The target is a bacterial polymerase nucleotidyl transferase domain-containing protein.

Target sequence: MTATLQSVTDKVLPVLKEAGVTKSSLFGSYVRGDYRKDSDVDILVELPKGNSLLDLVRLEKKLEKALGKRVDLLTYNSVHPLLKDYISKDQLQIL

Starting minibinder: DEERRERRFRRAIAAWKAERRRFREQLRVLADRGDPEAVEAYYEAMQRFLDALLEALVRLAEQ

The predicted pose of the binder on its target:
């Protein structure tokens, strides 16, 4: 794991754990290492039972605050089939 | 070749992510109002549009 990925993970995990998330991955440019300054940090989560889409949006905002970077938060079950291989190639489970 | 196809695919994903980002900003505005039904309705419409856009962009990248 690169120093950048370790730094992102260290900031993300406390927020995810506080929100009750027990499964999460990083993916995309941060995992590949080809991110740019303005790249989103791409994160997959499994929301706890009873959470709403409003909770997902609020969690994304909290993650952005903790990272100081834009976050693109997706749930595992919302991943489009055309993205599955793209995501799996560059996925790192963090939780 | 495979490298060129991979580059075209990644460009399609980048274009799709740019549109997705714009919709997510609007979703955050609705979320700040605290209206769960509005958030859900917007999210559903957004997902339908973005799915169709992704399919179109990937199809173009394969040409």
């Amino acid at each position: 794991m690169t120093a950048t990925l370790q730094s992102v993970t260290d900031k993300v995990l406390p927020v995810l754990k506080e929100a009750g998330v027990t499964k999460s991955s990083l993916f995309g440019s941060y995992v590949r290492g080809d991110y740019r300054k303005d790249s989103d940090v791409d994160i997959l989560v499994e929301l706890p039972k009873g959470n709403s889409l409003l909770d997902l949006v609020r969690l994304e905002k909290k993650l952005e605050k903790a990272l100081g970077k834009r976050v693109d938060l997706l749930t595992y079950n919302s991943v489009h089939p055309l993205l599955k291989d793209y995501i799996s190639k560059d996925q790192l489970q963090i939780l | 070749d495979e490298e060129r196809r991979e580059r075209r695919f990644r460009r399609a994903i980048a274009a799709w992510k740019a549109e997705r980002r714009r919709f997510r900003e609007q979703l955050r505005v609705l979320a700040d109002r605290g209206d769960p039904e509005a958030v859900e309705a917007y999210y559903e419409a957004m997902q339908r549009f973005l799915d169709a856009l992704l399919e179109a962009l990937v199809r173009l990248a394969e040409q």

Every structure and every effect on binding described here came from a prediction model, and none was measured.

The first variant combined I13->V, R28->I and E55->P, and was predicted to bind worse than the starting design. Binder R28 had lain against target V57 and K61 while forming salt bridges with E60 and E64; isoleucine reached only K61. Proline gave up a hydrogen bond to target H80, whereas V13 still met target L83 and Y86. The lost contacts at 28 were a plausible cause, though no edit was isolated. The starting design remained the incumbent, the best so far.

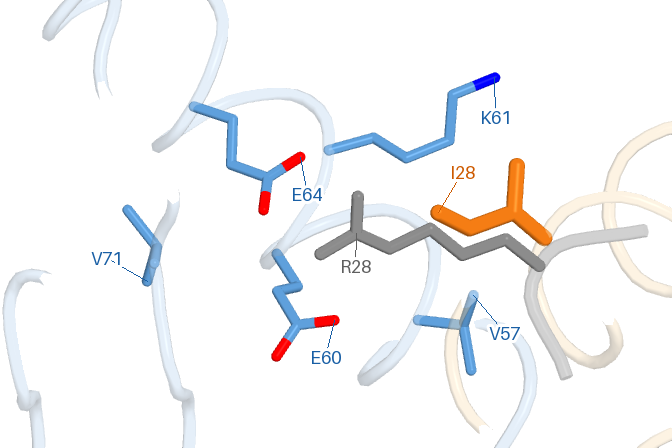
R28->I near target V57, E60, K61 and E64, with the old side chain gray, the new one orange and target residues blue. Only one of the repeated predictions is pictured each time, with dashes for its possible hydrogen bonds; the description keeps to bonds found in a majority of the models.

E3->A left predicted binding about the same. Neither side chain made a lasting contact with the target from this spot at the start of the binder's first helix, and the edit was not kept.

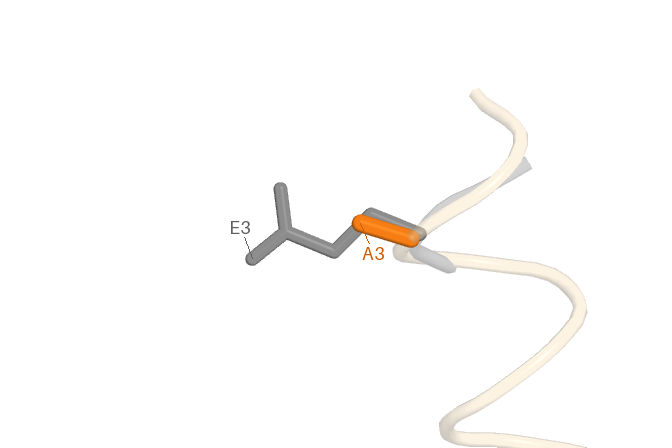
E3->A, with no target residue close enough to draw.

With R28->F, E44->R and E55->P, the modelled interaction got stronger. F28 traded arginine's salt bridges for contact with target V57, E60, K61 and E64, probably because a broad ring can cover both valine and the hydrocarbon stems of charged side chains. R44 reached target L53, which E44 had not, and P55 stayed against target H80 and L82. Since the proline had also appeared in a weaker variant, F28 or R44 seemed the likelier source of the gain. All three edits went into the new incumbent.

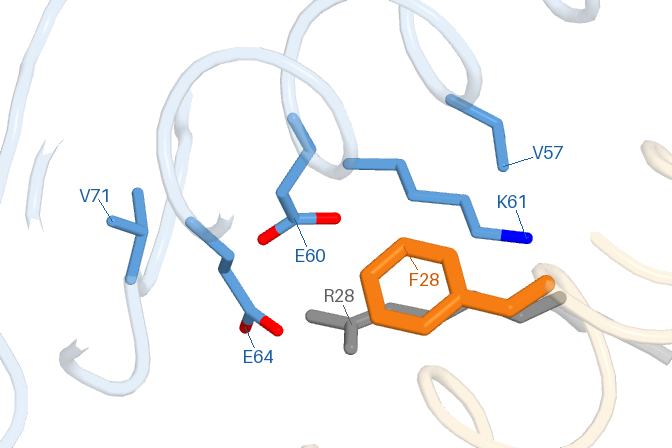
R28->F beside target V57, E60, K61 and E64.

R33->A made no appreciable difference to the prediction. Binder position 33 had no consistent target partner before or after, so the incumbent kept its arginine.

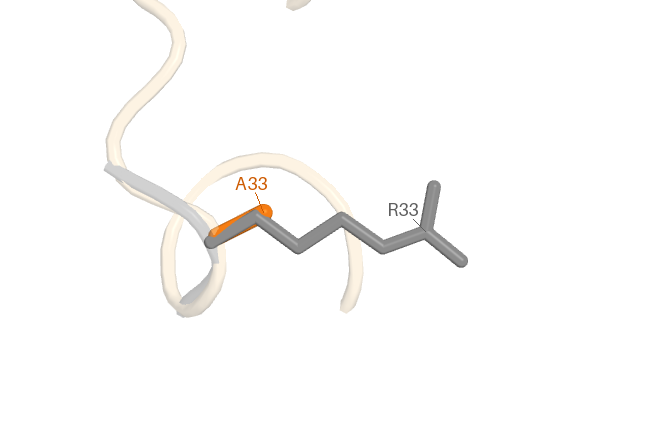
R33->A, with no target residue within drawing range.

A variant carrying R21->Q, E40->W and L54->E was far less likely to bind, by the model, which could not place it reliably. In the incumbent, binder R21 had touched target R70, binder E40 had touched target L53, and binder L54 had nestled among target H80, L82 and L83. Putting a carboxylate against those last two leucines looked especially costly, but there were no trustworthy new contacts to check that against.

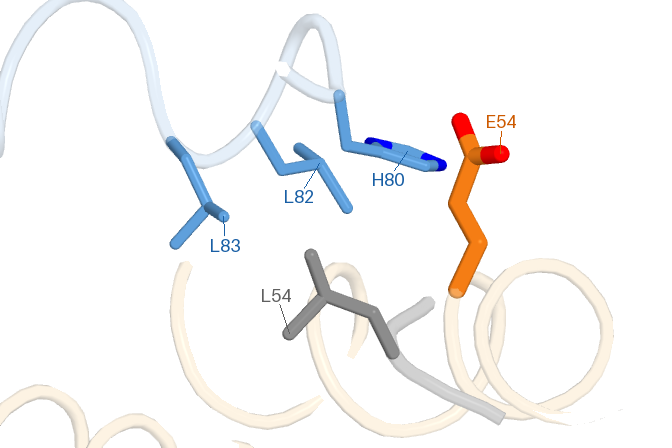
L54->E near target H80, L82 and L83, with the variant overlaid on the incumbent's pose.

R20->L, L27->H and A31->K together were also expected to hurt badly, and the binding geometry became uncertain. Binder R20 had supplied a salt bridge to target D72 and a hydrogen bond to the backbone of L73, neither of which a leucine side chain can make. Binder L27 and A31 had both rested on target V57, a nonpolar surface presumably ill suited to histidine and lysine. Any of these could have contributed.

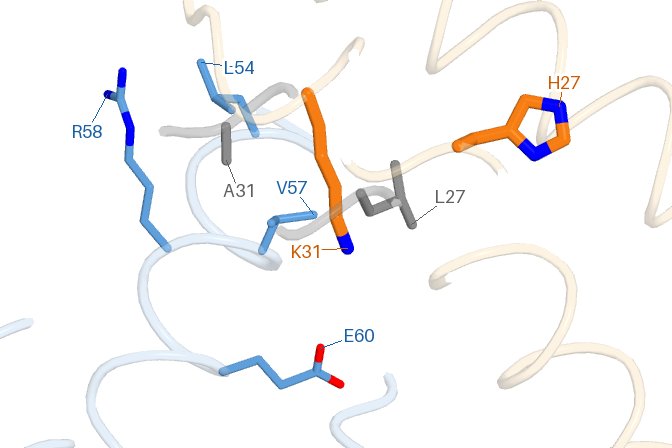
A31->K and L27->H near target L54, V57, R58 and E60.

The combination of E6->D, R21->D and Q47->N weakened the modelled interaction. Binder R21 had sat near the like-charged target R70, and aspartate turned that into a salt bridge, but it also put a negative charge near target D40. D6 lost the salt bridge to target K89, and N47 lost a faint contact with target S78. Reversing the charge at 21 may simply have exchanged one repulsion for another.

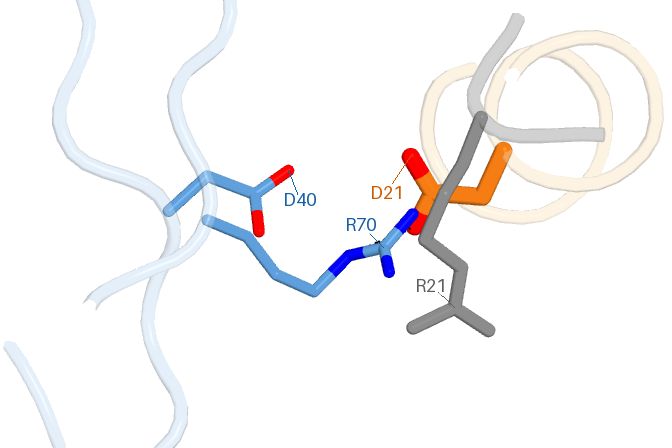
R21->D beside target D40 and R70.

Predicted binding fell sharply with K17->I, L27->A and F28->H. Isoleucine removed the salt bridge from binder K17 to target D42, and alanine only grazed target V57. H28 made a hydrogen bond to target E60 but no longer covered E64. Both charge pairing and nonpolar coverage had been reduced, so the drop could not be pinned on one edit.

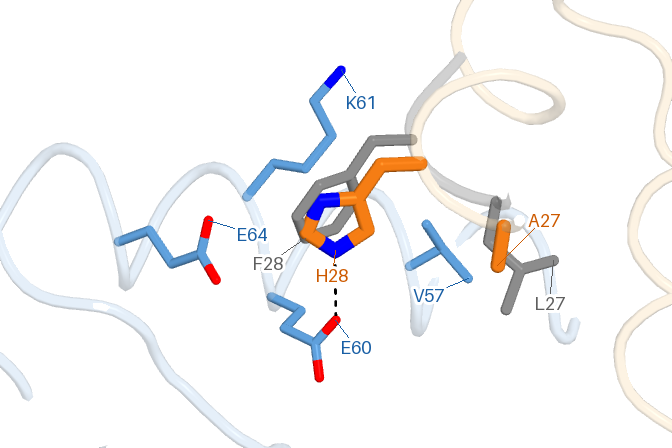
F28->H and L27->A near target V57, E60, K61 and E64.

A31->M alone was predicted to bind worse. Alanine had touched only target V57, while methionine extended to R58 and K61 as well. Binder R24 meanwhile shifted its packing from target E60 to D72. The added contacts did not pay off, perhaps because a small residue here let the helices sit together more comfortably.

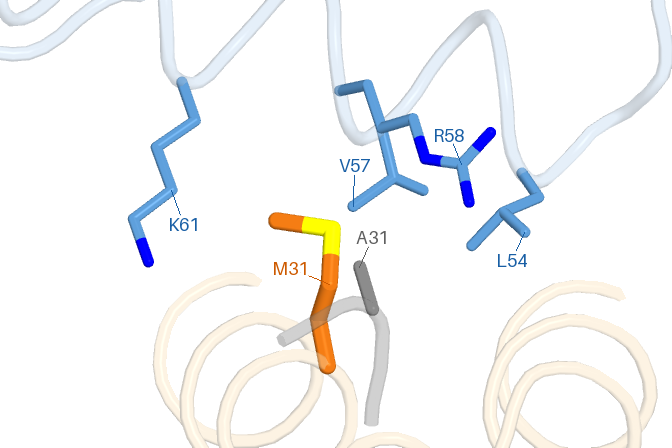
A31->M among target L54, V57, R58 and K61.

The modelled interaction was weaker with Y43->W, too. Both rings, on the binder's second helix, lay against target L53, L56 and V57. Target L53 lost its contact with binder R44 and gained one with V39, hinting that the larger ring had disturbed the local fit.

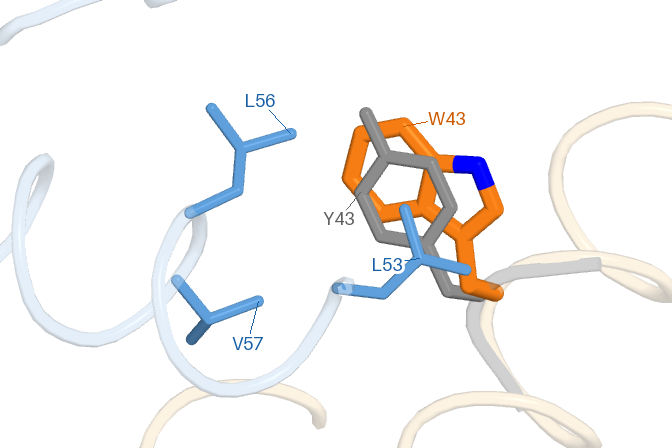
Y43->W against target L53, L56 and V57.

L27->I made the design less likely to bind, by the model. Contact with target V57 survived, although binder R10 and R24 lost packing against target R32 and E60, respectively. The contacts offered no clear explanation; isoleucine's branch close to the backbone may have suited this helical site less well.

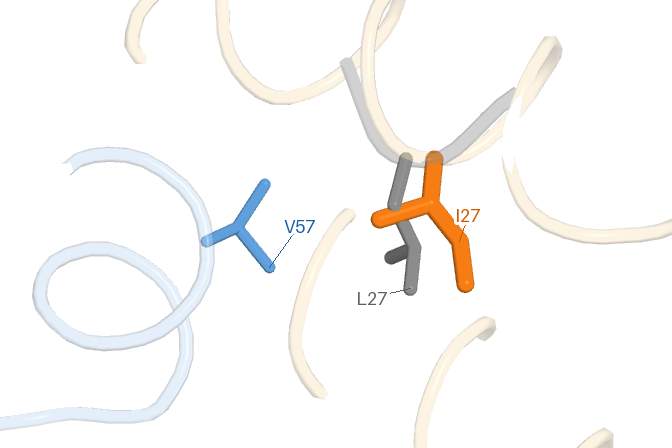
L27->I next to target V57.

R10->H, K17->G and L54->Q produced a large drop in predicted binding. H10 gained a hydrogen bond to target Y86 but gave up the salt bridge to target D34. Glycine removed the pairing with target D42 and may have loosened the first helix. Q54 kept target H80 and L83 but lost L82. The new hydrogen bond evidently did not offset the combined changes.

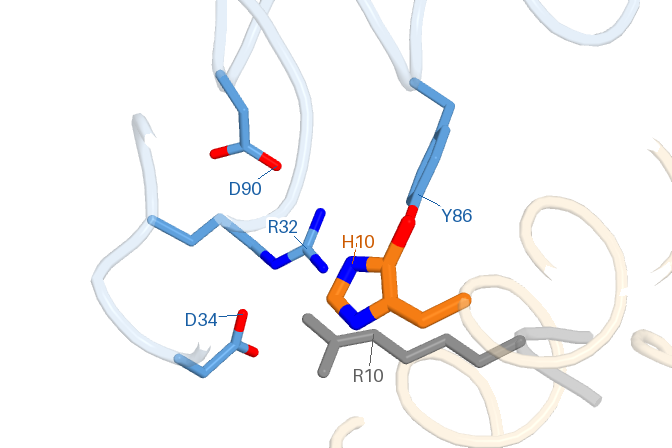
R10->H near target R32, D34, Y86 and D90.

Tried by itself, E6->D was essentially neutral in the model and was not adopted. The shorter acid again lost the salt bridge to target K89, and binder R10 lost its contacts with target R32 and D34. These interactions therefore looked dispensable, which pointed to R21->D or Q47->N as the trouble in the earlier variant containing E6->D.

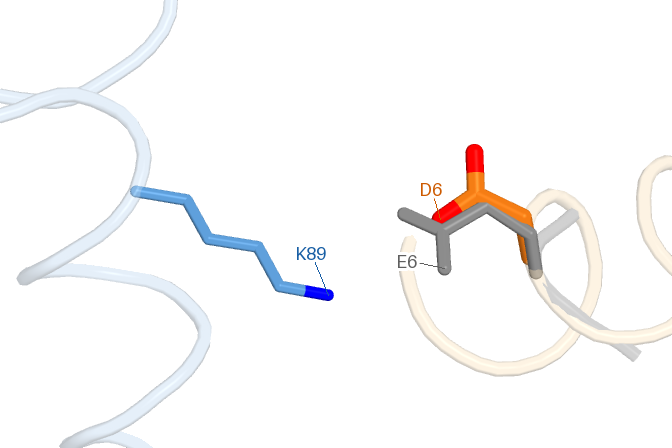
E6->D near target K89.

The variant with F9->K, K17->N and P55->T was predicted to bind much worse. K9 still touched target Y86, though without an aromatic ring, and T55 only brushed target H80 and L82. N17 made no salt bridge with target D42 and had just a glancing contact with D72. Binder R20 also lost its hydrogen bond to the backbone of target L73.

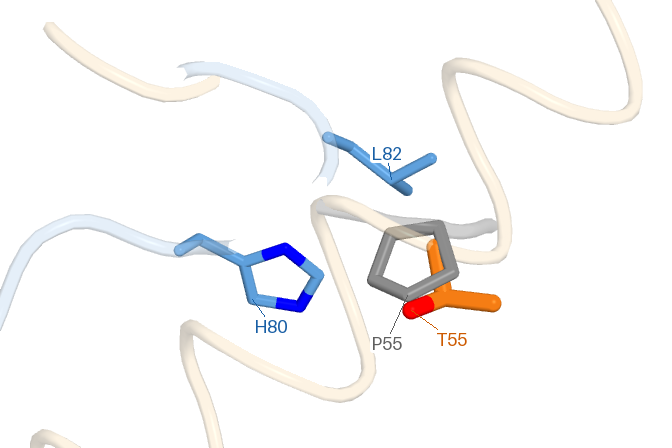
P55->T beside target H80 and L82.

K17->N, G34->D and Q47->Y likewise left the modelled interaction far weaker. Binder D34, in the loop between the helices, gained a salt bridge to target R58, while Y47 exchanged a marginal contact with target S78 for one with L74. The links to target D42 and the L73 backbone were again missing. Every variant that replaced K17 had fared very poorly, which suggested that this lysine mattered, although it was never changed alone.

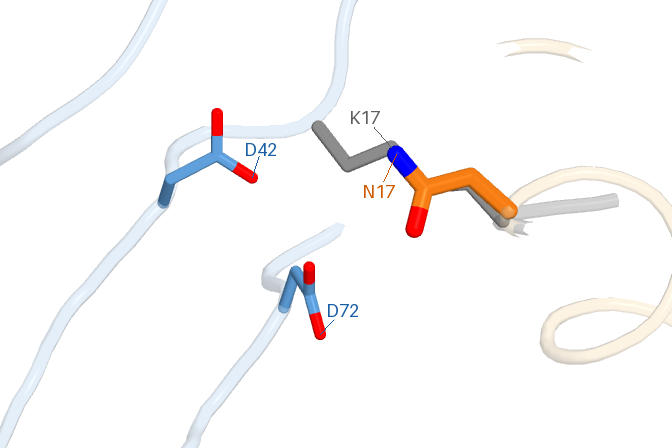
K17->N near target D42 and D72.

R20->K scarcely changed predicted binding. Lysine preserved the salt bridge to target D72 while dropping the hydrogen bond to the L73 backbone and the contact with L74. The positive charge thus seemed more important than arginine's extra contacts. The incumbent retained R20.

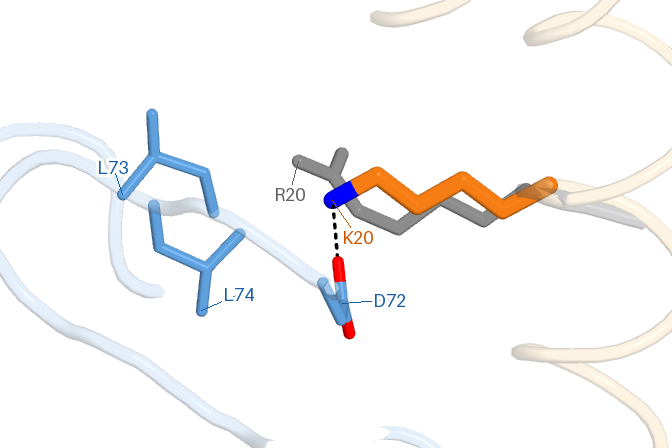
R20->K beside target D72, L73 and L74.

L54->F was expected to hurt binding. Phenylalanine met the same target residues as leucine, H80, L82 and L83, but the backbone hydrogen bond between binder D51 and target H80 disappeared. Together with the glutamate and glutamine variants, this suggested a site that needed leucine's size and shape as well as its nonpolar character.

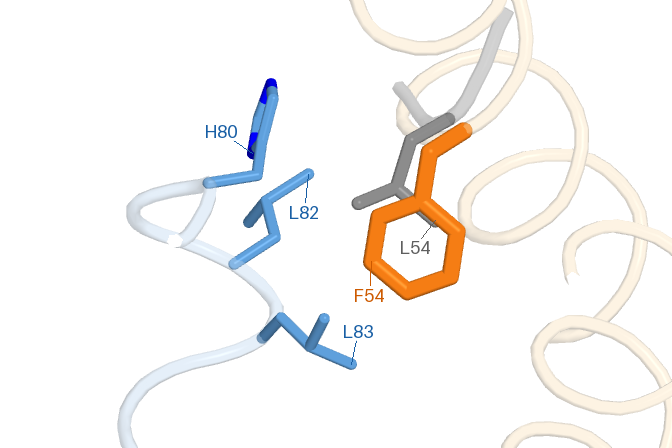
L54->F against target H80, L82 and L83.

R24->V was predicted to bind better. Binder R24 had formed salt bridges with target D40, E60 and D72 and a hydrogen bond to the backbone of V71; valine merely rested against E60. Its neighbours picked up new partners, however: binder R20 paired with target E60, R21 paired with target E64, and K17 settled against target D72. Removing one long cation from a crowded cluster may have let the others find better positions. This variant became the incumbent.

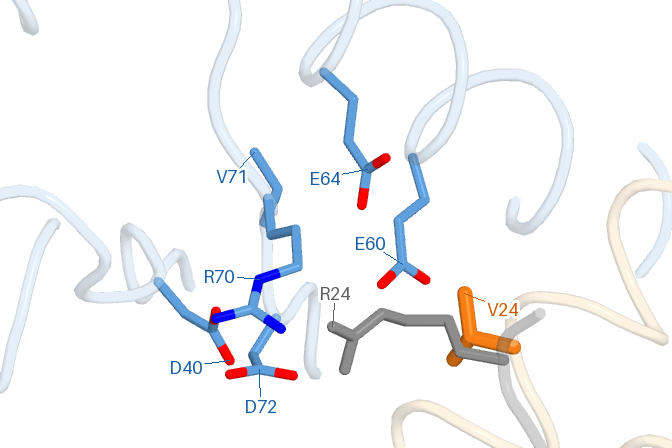
R24->V among target D40, E60, E64, R70, V71 and D72.

F9->L, P36->A and Y42->E together left the prediction roughly level. L9 only skimmed target L82 and Y86, where phenylalanine had sat against Y86. A36 maintained the contact with target L54, and binder position 42 had no persistent partner either way. The edits appeared tolerated but were not carried forward.

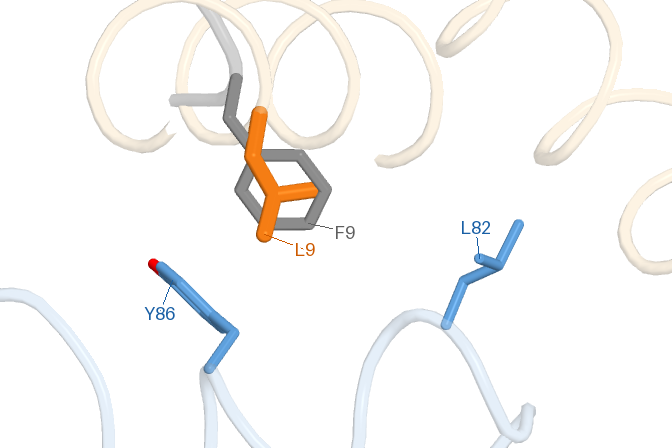
F9->L near target L82 and Y86.

The best design overall was therefore the one carrying R24->V, R28->F, E44->R and E55->P. It had a confidently modelled interface and was predicted to bind far better than the start.

Final sequence: DEERRERRFRRAIAAWKAERRRFVEQLFVLADRGDPEAVEAYYRAMQRFLDALLPALVRLAEQ

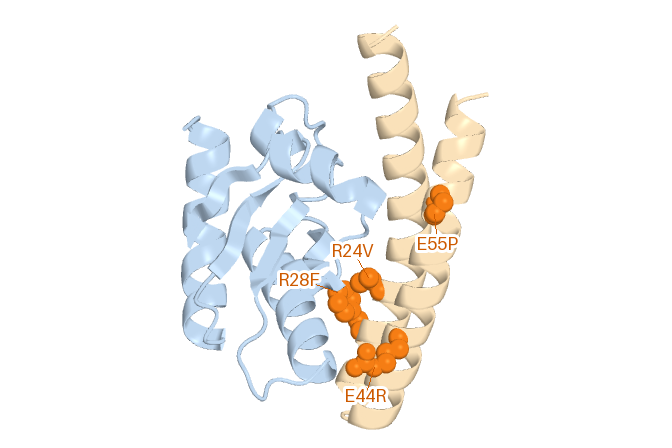
The final complex, with the target pale blue, the binder pale orange and side chains that differ from the start as orange spheres.

Taken together, the predictions favored two well-fitted nonpolar patches with positive charges between them. On the target helix running from L53 to E64, they preferred leucine at binder 27, a small alanine at 31 and tyrosine at 43, with phenylalanine at 28 and arginine at 44 arriving as part of a successful combination. Around target H80, L82, L83 and Y86, they favored leucine at binder 54, accompanied in the best design by I13, W16 and P55. Facing target D42 and D72, they supported keeping lysine at binder 17 and either arginine or lysine at 20, while a compact valine did better than another arginine at 24.

The computed results argued against enlarging binder 31, 43 or 54 and against isoleucine at 27. Less directly, since the edits came in groups, they discouraged polar residues at 27 or 54, an acid at 21 and losing the charge at 17. The edits tried at 3, 6 and 33 made little difference, and extra salt bridges or contacts did not by themselves mean better predicted binding.